The target was a T9SS type A sorting domain-containing protein from a Marinimicrobia bacterium.

Target sequence: MSDVDCHGQETRHDTIVVKSFPNKILKVMSNPLNPKTRLELFLDGNHQVSLDVFDLLGRWSSSIIKVPLPSGKHIVPFNSKTLPSGLYFLVLKLDGQIAVTEKITLLK

Starting minibinder sequence: MIRRIKIEGVTFELELTPNEIKLRLLKRENPNKSERYLRRLARRLIDEVEKITSDQETIFLIVIMFREIMLRQ

Here is the predicted structure of the unmutated complex.
């Protein structure tokens, strides 16, 4: 019903829901890292996986992987050489849905 | 718990339960998607959410959800 505005944008509802999980899916082997670590993913099924790095204001910084992966354990090397020292978040998405966030500290 | 957060002509409804975070865009007057604009709104969003929770991971997750919604519009 609220769809009229001469100079403002009409805004529709959009919703994101994130369900809390115990973090059994993503393990960061070295935190803080300098500048490398291994990431371990533990998948309960086949998923389209994306793992990305964000700064504290939610700005995307880099992609670590974006691939389909089968059930099981996966080892993903991560090298933060191109990122400034500081605090970041890893965000794991499974099938387009945020599954895990993990705060990491990058040392140089 | 449910709160409405209004920032510069953007209104969100935030629902926090022990197992779930739900963020819903209710109104948006400014269609700007520039990083400068989104960063400014993200800082204000953080200020508002810090009145509700001190959990940094929850605050960050809400910021990511906010950005995804704003960029989809």
């Amino acid at each position: 019903m609220s769809d009229v505005d001469c100079h403002g944008q009409e805004t529709r509802h959009d919703t994101i829901v994130v369900k809390s999980f115990p973090n059994k899916i993503l393990k960061v082997m070295s935190n803080p890292l300098n500048p490398k670590t291994r990431l371990e993913l533990f998948l309960d099924g086949n998923h389209q996986v994306s793992l990305d790095v964000f700064d504290l204001l939610g700005r995307w910084s880099s992609s670590i992987i974006k691939v389909p992966l089968p059930s099981g354990k996966h080892i993903v090397p991560f090298n933060s050489k191109t990122l400034p020292s500081g605090l970041y978040f890893l965000v794991l998405k499974l099938d387009g849905q945020i599954a895990v966030t993990e705060k990491i500290t990058l040392l140089k | 718990m449910i709160r409405r957060i209004k920032i510069e002509g953007v209104t969100f409804e935030l629902e926090l339960t022990p197992n779930e975070i739900k963020l819903r865009l209710l109104k948006r007057e400014n269609p700007n998607k520039s990083e400068r604009y989104l960063r400014r709104l993200a800082r204000r969003l953080i200020d508002e959410v810090e009145k509700i929770t001190s959990d940094q991971e929850t605050i960050f997750l809400i910021v990511i959800m906010f950005r995804e919604i704003m960029l989809r519009q």

All structures and changes in binding were predicted by computer, not measured in the lab.

Variant 1, F60W/I64L, altered the binder's second helix, where Phe60 packed against the target's Phe54, Phe89, Val91 and Thr101, and Ile64 against its Phe54 and Gly58. It was a poorer predicted binder than the starting design. Trp60 touched only the target's Leu56 and Phe89, while Leu64 met its Phe54 and Val91. The larger indole may have fitted this hydrophobic patch less well, although the mutations were not tested separately.

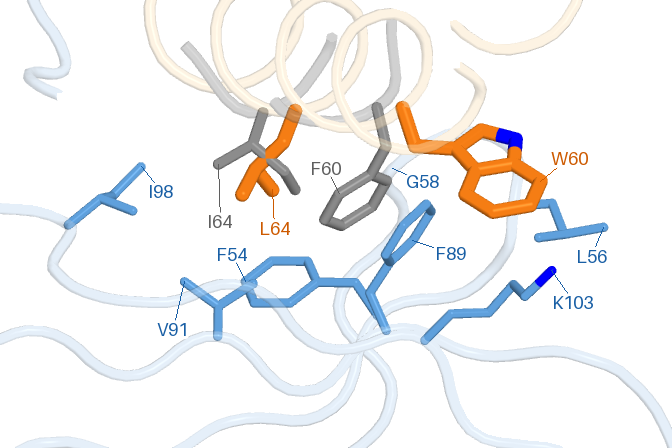
F60W/I64L near target Phe54, Leu56, Phe89 and Val91, with old side chains gray, new ones orange and target residues blue. Throughout, dashed lines are the polar contacts of just the one model drawn; the text goes by what most predictions agree on, which may be fewer bonds.

Variant 2, N19H/Q73H, changed two loop residues: Asn19 formed a backbone hydrogen bond with the target's Ser20, and Gln73 grazed its Arg12 and Asp14. The pair was predicted to be tolerated but was not kept. His19 preserved the bond, and His73 bonded to the target's His13 backbone, a gain perhaps offset by lost packing at binder Arg24 and Ile69.

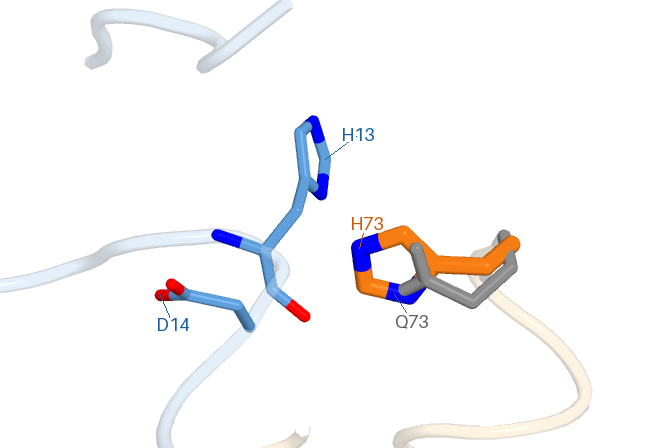
Q73H beside target His13 and Asp14.

Variant 3, N19D/L71A, revisited Asn19 and shortened Leu71, a second-helix residue without lasting target contact. It was a better predicted binder and became the parent. Asp19 kept the backbone pairing with the target's Ser20 and added another hydrogen bond to it, while binder Phe60 reached the target's Leu56. Firmer anchoring of the loop may have helped, but an indirect effect of Ala71 could not be excluded.

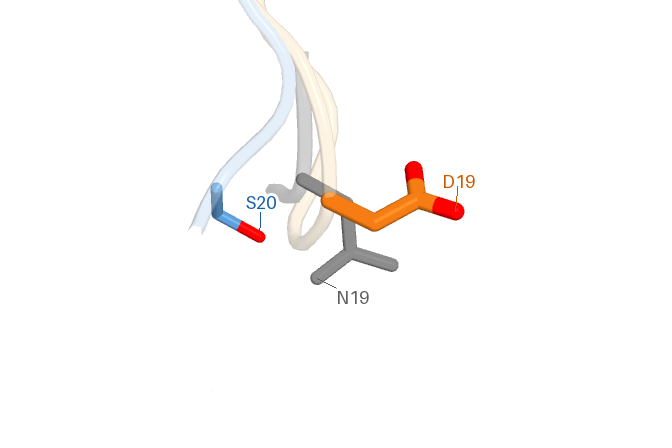
N19D beside target Ser20.

Variant 4 was E35D/I46L/E68D. In the first helix, Glu35 lay against the target's Arg59 and Ile46 brushed its Leu56 and Leu57; in the second, Glu68 touched its Ile16 and formed a salt bridge with its Lys93. These conservative mutations were predicted to be severely damaging. Asp35 gained a salt bridge to the target's Arg59, but the shorter Asp68 lost the one to Lys93. Aspartate also favors helices less than glutamate does, which may have contributed.

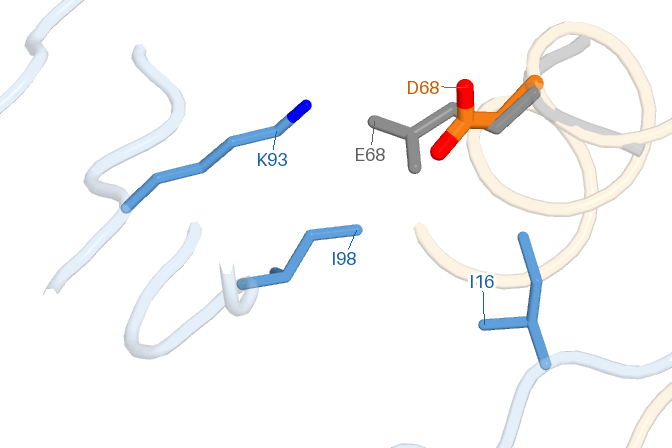
E68D with target Ile16, Lys93 and Ile98.

Variant 5 was E20M/M65R/R67I. Glu20, in the third strand, rested on the target's Val17 and Lys19. In the second helix, Met65 covered the target's Ile16 and Val18, and Arg67 hydrogen-bonded to its Leu57 backbone. The variant was a much poorer predicted binder. Met20 moved to the target's Thr15, Arg65 reached its His13, and Ile67 made only glancing contact. Backbone bonds to the target's Val18 and Ser20 also disappeared. Placing a charge on a hydrophobic surface and removing a hydrogen bond donor were both plausible causes.

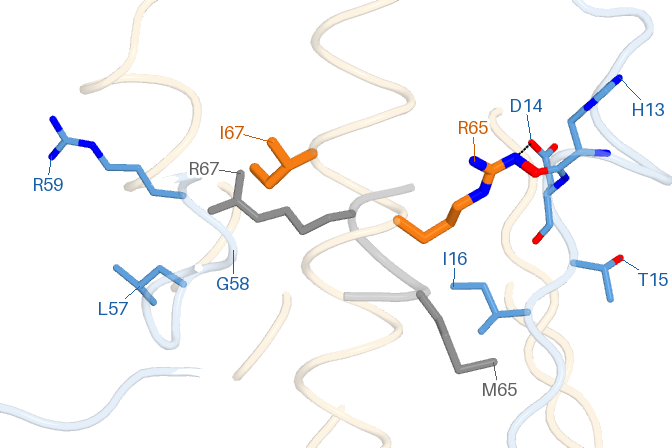
M65R/R67I with target His13 to Ile16 and Leu57 to Arg59.

Variant 6 was K27R/E57T/I64Y. Lys27, in the third strand, had no steady target contact, and Ile64 touched the target's Phe54 and Gly58. Glu57, in the second helix, hydrogen-bonded to the target's Thr101 and Lys103 but lay near its Glu102. The combination was predicted to be advantageous and became the parent. Thr57 packed against the target's Thr101, and binder Arg67 added a bond to the Gly58 backbone. Relief of repulsion between the glutamates may have helped, although no mutation was isolated. Neither Arg27 nor Tyr64 held a target contact, and binder Glu68 lost its salt bridge, so that bridge was apparently dispensable.

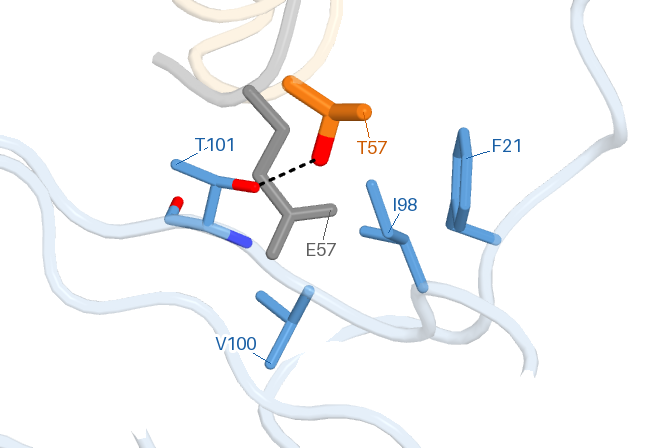
E57T with target Phe21, Ile98, Val100 and Thr101.

Variant 7 was R39E/Q56P/M65I. Arg39, in the first helix, packed against the target's Leu57, close to the like-charged Arg59. In the second helix, Gln56 skimmed the target's Phe89 and Lys103, and Met65 touched its Ile16. The set was predicted to be strongly damaging. Glu39 and Ile65 kept the old packing and Pro56 met the target's Thr101 and Glu102, but binder Arg67 lost both bonds to the target backbone. Removing a like-charge pair evidently could not make up for the other effects.

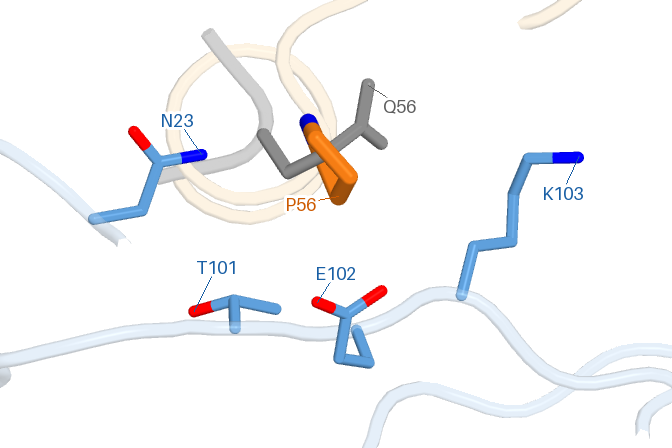
Q56P with target Asn23, Thr101, Glu102 and Lys103.

Variant 8, Q56P/M65I, made the same two helix mutations while leaving Arg39 on the target's Leu57. It was a poorer predicted binder than the parent, though less markedly so than variant 7. Pro56 made the same contacts, and binder Arg67 lost only its bond to the target's Gly58. The comparison suggested that R39E had added to the harm, while proline, which constrains the backbone, may have disturbed the helix.

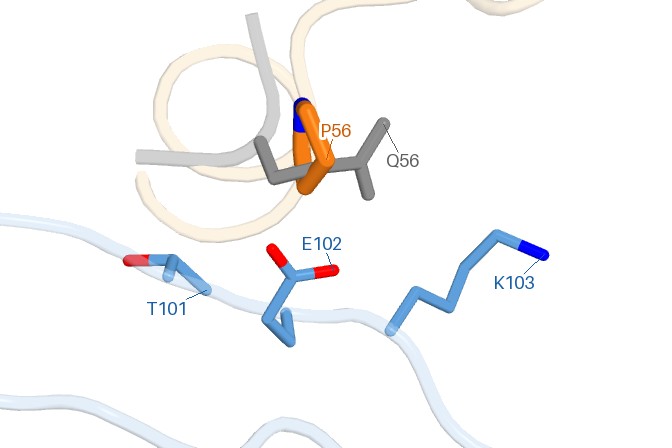
Q56P beside target Thr101, Glu102 and Lys103.

Variant 9, R43N/F66V, replaced one residue in each helix, neither in steady contact with the target. Predicted binding was essentially unchanged, and the parent was retained. Asn43 only brushed the target's Leu57 and Val66 stayed clear, consistent with peripheral roles.

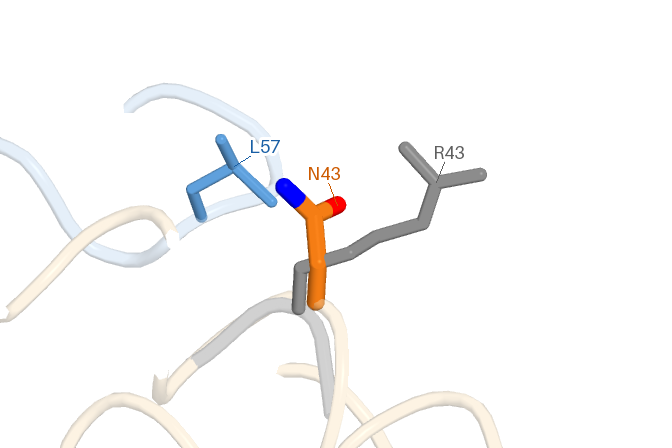
R43N near target Leu57.

Variant 10, K22R/R28Q, altered the third strand, where Lys22 lay on the target's Thr15 and Arg28 had no regular partner. Both mutations together were predicted to be tolerated, and the parent stood. Arg22 packed against the target's Val17 instead, probably exchanging one contact for a comparable one.

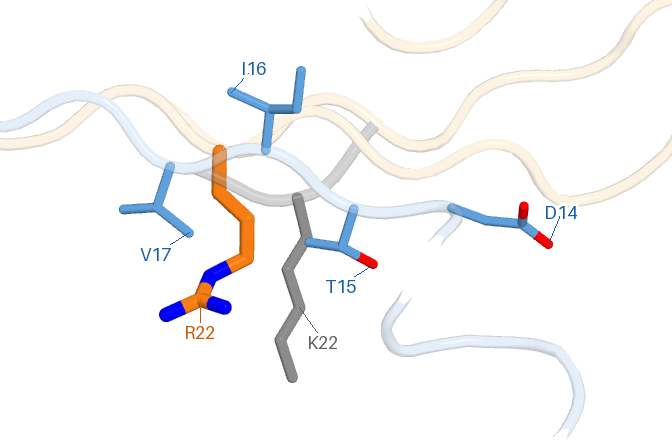
K22R beside target Asp14 to Val17.

Variant 11, T17R/K22R/M65I, replaced Lys22 and Met65, which touched the target's Thr15 and Ile16 respectively, along with the noncontacting Thr17 of the second strand. It was predicted to be neutral and was not adopted. Arg22 again met the target's Val17, and Ile65 preserved the hydrophobic contact with its Ile16. This pointed to Q56P as the likelier liability in variant 8.

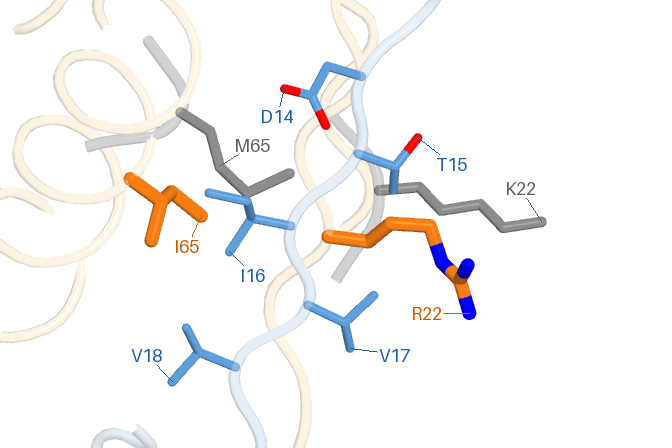
K22R/M65I with target Asp14 to Val18.

In variant 12, L26I/P31K/I46R, third-strand Leu26 had grazed the target's Thr11, loop residue Pro31 had made no contact, and Ile46 had just reached the target's Leu56. Predicted binding stayed about level, leaving the parent in place. Arg46 hydrogen-bonded to the target's Leu56 backbone, perhaps balancing the loss of the bond from binder Arg67 to Gly58.

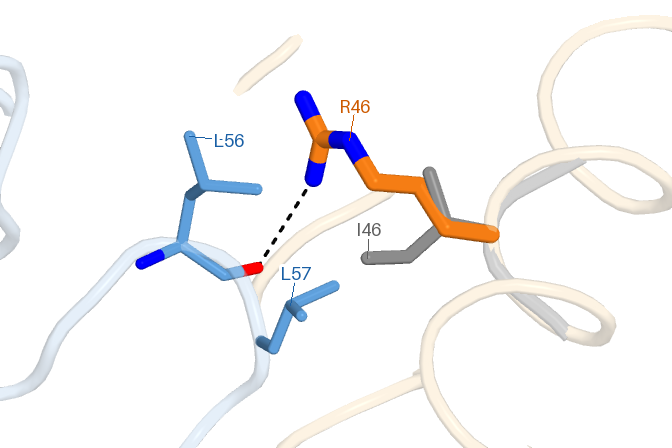
I46R near target Leu56 and Leu57.

Variant 13, L26I/R28Q, combined two earlier third-strand mutations, at residues with only Leu26's faint contact to the target's Thr11 between them. It was predicted to be tolerated and was set aside. Neither new side chain engaged the target, suggesting that this end of the strand contributed little.

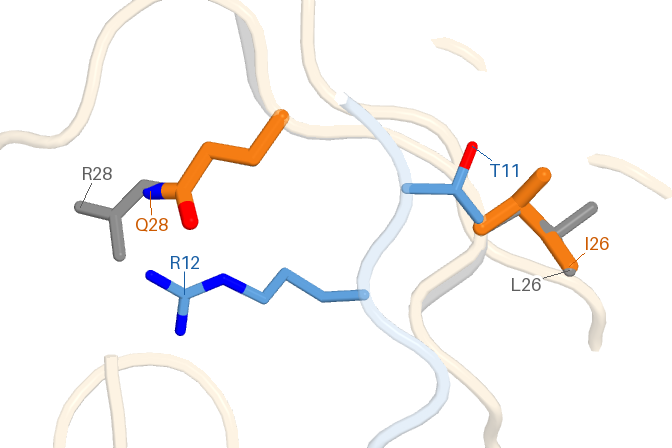
L26I/R28Q near target Thr11 and Arg12.

Variant 14, I46V/E68S, shortened Ile46, at the edge of the target's Leu56, and Glu68, which no longer had a steady partner. It was neither a better nor a poorer predicted binder, so the parent remained. Val46 and Ser68 only skimmed the target's Leu57 and Ile16, respectively. With the salt bridge already gone, position 68 presumably had little to lose.

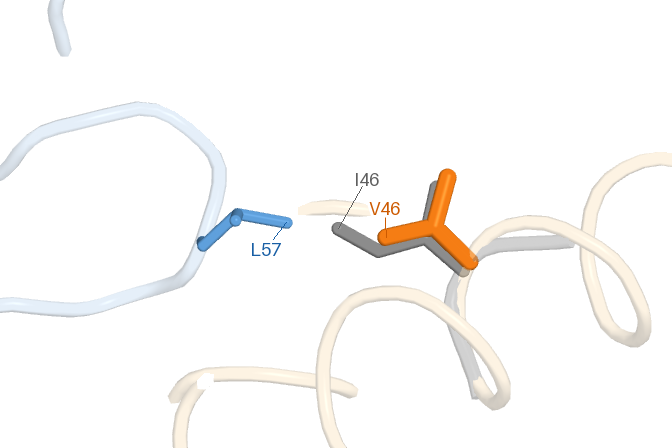
I46V near target Leu57.

Variant 15, Q56T/R72F, changed both ends of the second helix, where Gln56 lightly touched the target's Phe89 and Lys103, and Arg72 its Arg12. The pair was predicted to be tolerated and was not carried forward. Thr56 packed against the target's Phe89 and Thr101 to Lys103, and Phe72 against its His13. However, the binder shifted and its Arg67 lost the bond to the target's Gly58, possibly canceling these gains.

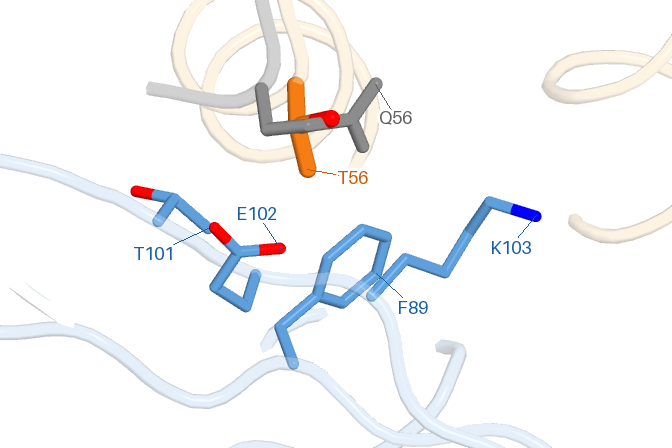
Q56T with target Phe89, Thr101, Glu102 and Lys103.

Variant 16, D19I/R24Y/R72W, replaced loop Asp19, strand Arg24 and helix Arg72, which made marginal contacts with the target's Val18, His13 and Arg12, respectively. It was a far poorer predicted binder. Tyr24 packed against the target's His13 and Asp14, but Ile19 made little contact and Trp72 none that lasted. The binder moved, and its Arg39 left the target's Leu57. Three bulky hydrophobic substitutions may have favored a different placement, but the contacts did not single out a cause.

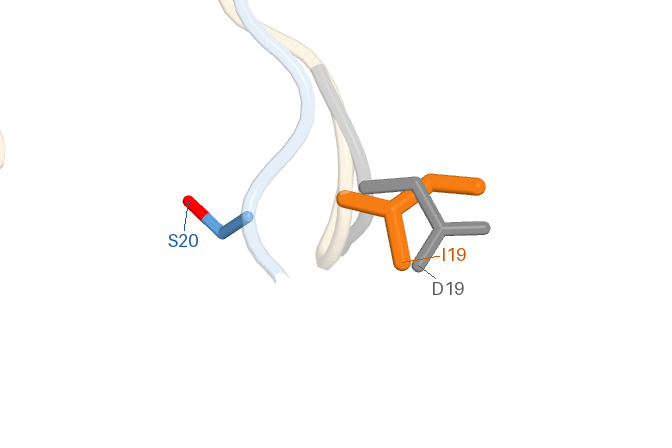
D19I near target Ser20.

Variant 17, I21V/L23M, altered the third strand, where Ile21 grazed the target's Ile16 and Val18, and Leu23 its Asp14. Predicted binding hardly changed, and the parent was kept. Val21 and Met23 formed backbone hydrogen bonds with the target's Val18 and Ile16, respectively. The starting residues had done likewise, so this pairing probably did not require these particular side chains.

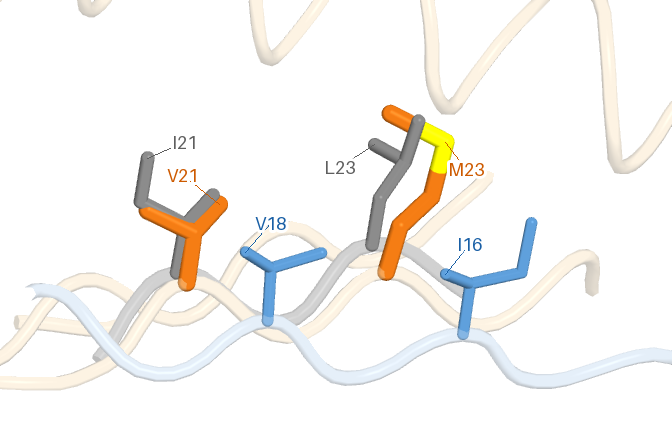
I21V/L23M beside target Ile16 and Val18.

The best design was variant 6, carrying N19D/K27R/E57T/I64Y/L71A. It was a far better predicted binder than the starting design, with a confidently modelled interface.

Final sequence: MIRRIKIEGVTFELELTPDEIKLRLLRRENPNKSERYLRRLARRLIDEVEKITSDQTTIFLIVYMFREIMARQ

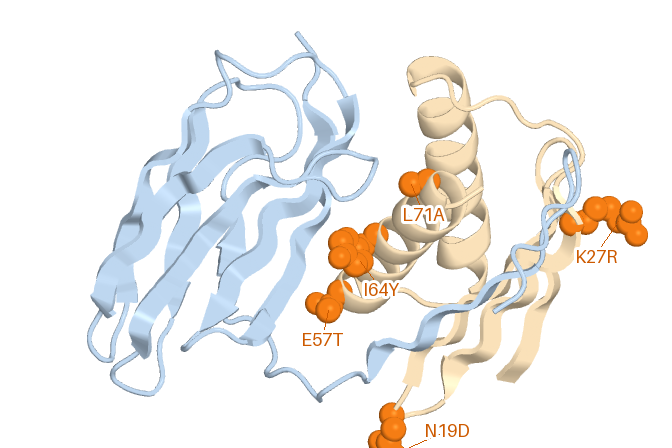
The final complex, with the target pale blue, the binder pale orange and side chains that differ from the start as orange spheres.

Overall, the predictions favored a binder that covered three parts of the target. On the hydrophobic patch around the target's Phe54, Phe89, Val91 and Thr101, they favored phenylalanine at binder position 60, with a small uncharged residue at 57. At the target's Leu57 to Arg59 loop, they favored Arg67 donating hydrogen bonds to the backbone, supported by packing from binder Glu35, Arg39, Ala42 and Val63. Along the target's Asp14 to Val17 strand, they favored a hydrophobic methionine or isoleucine at binder position 65, alongside Ile69, Glu20 and a long basic residue at 22.

The predictions disfavored variants with proline at binder position 56, tryptophan at 60, glutamate at 39, aspartates at 35 and 68, arginine at 65 with isoleucine at 67, or bulky hydrophobic residues at 19, 24 and 72 together. Because these mutations were tested in groups, each individual warning remained an inference. Extra contacts at the rim of the interface were not enough to improve predicted binding.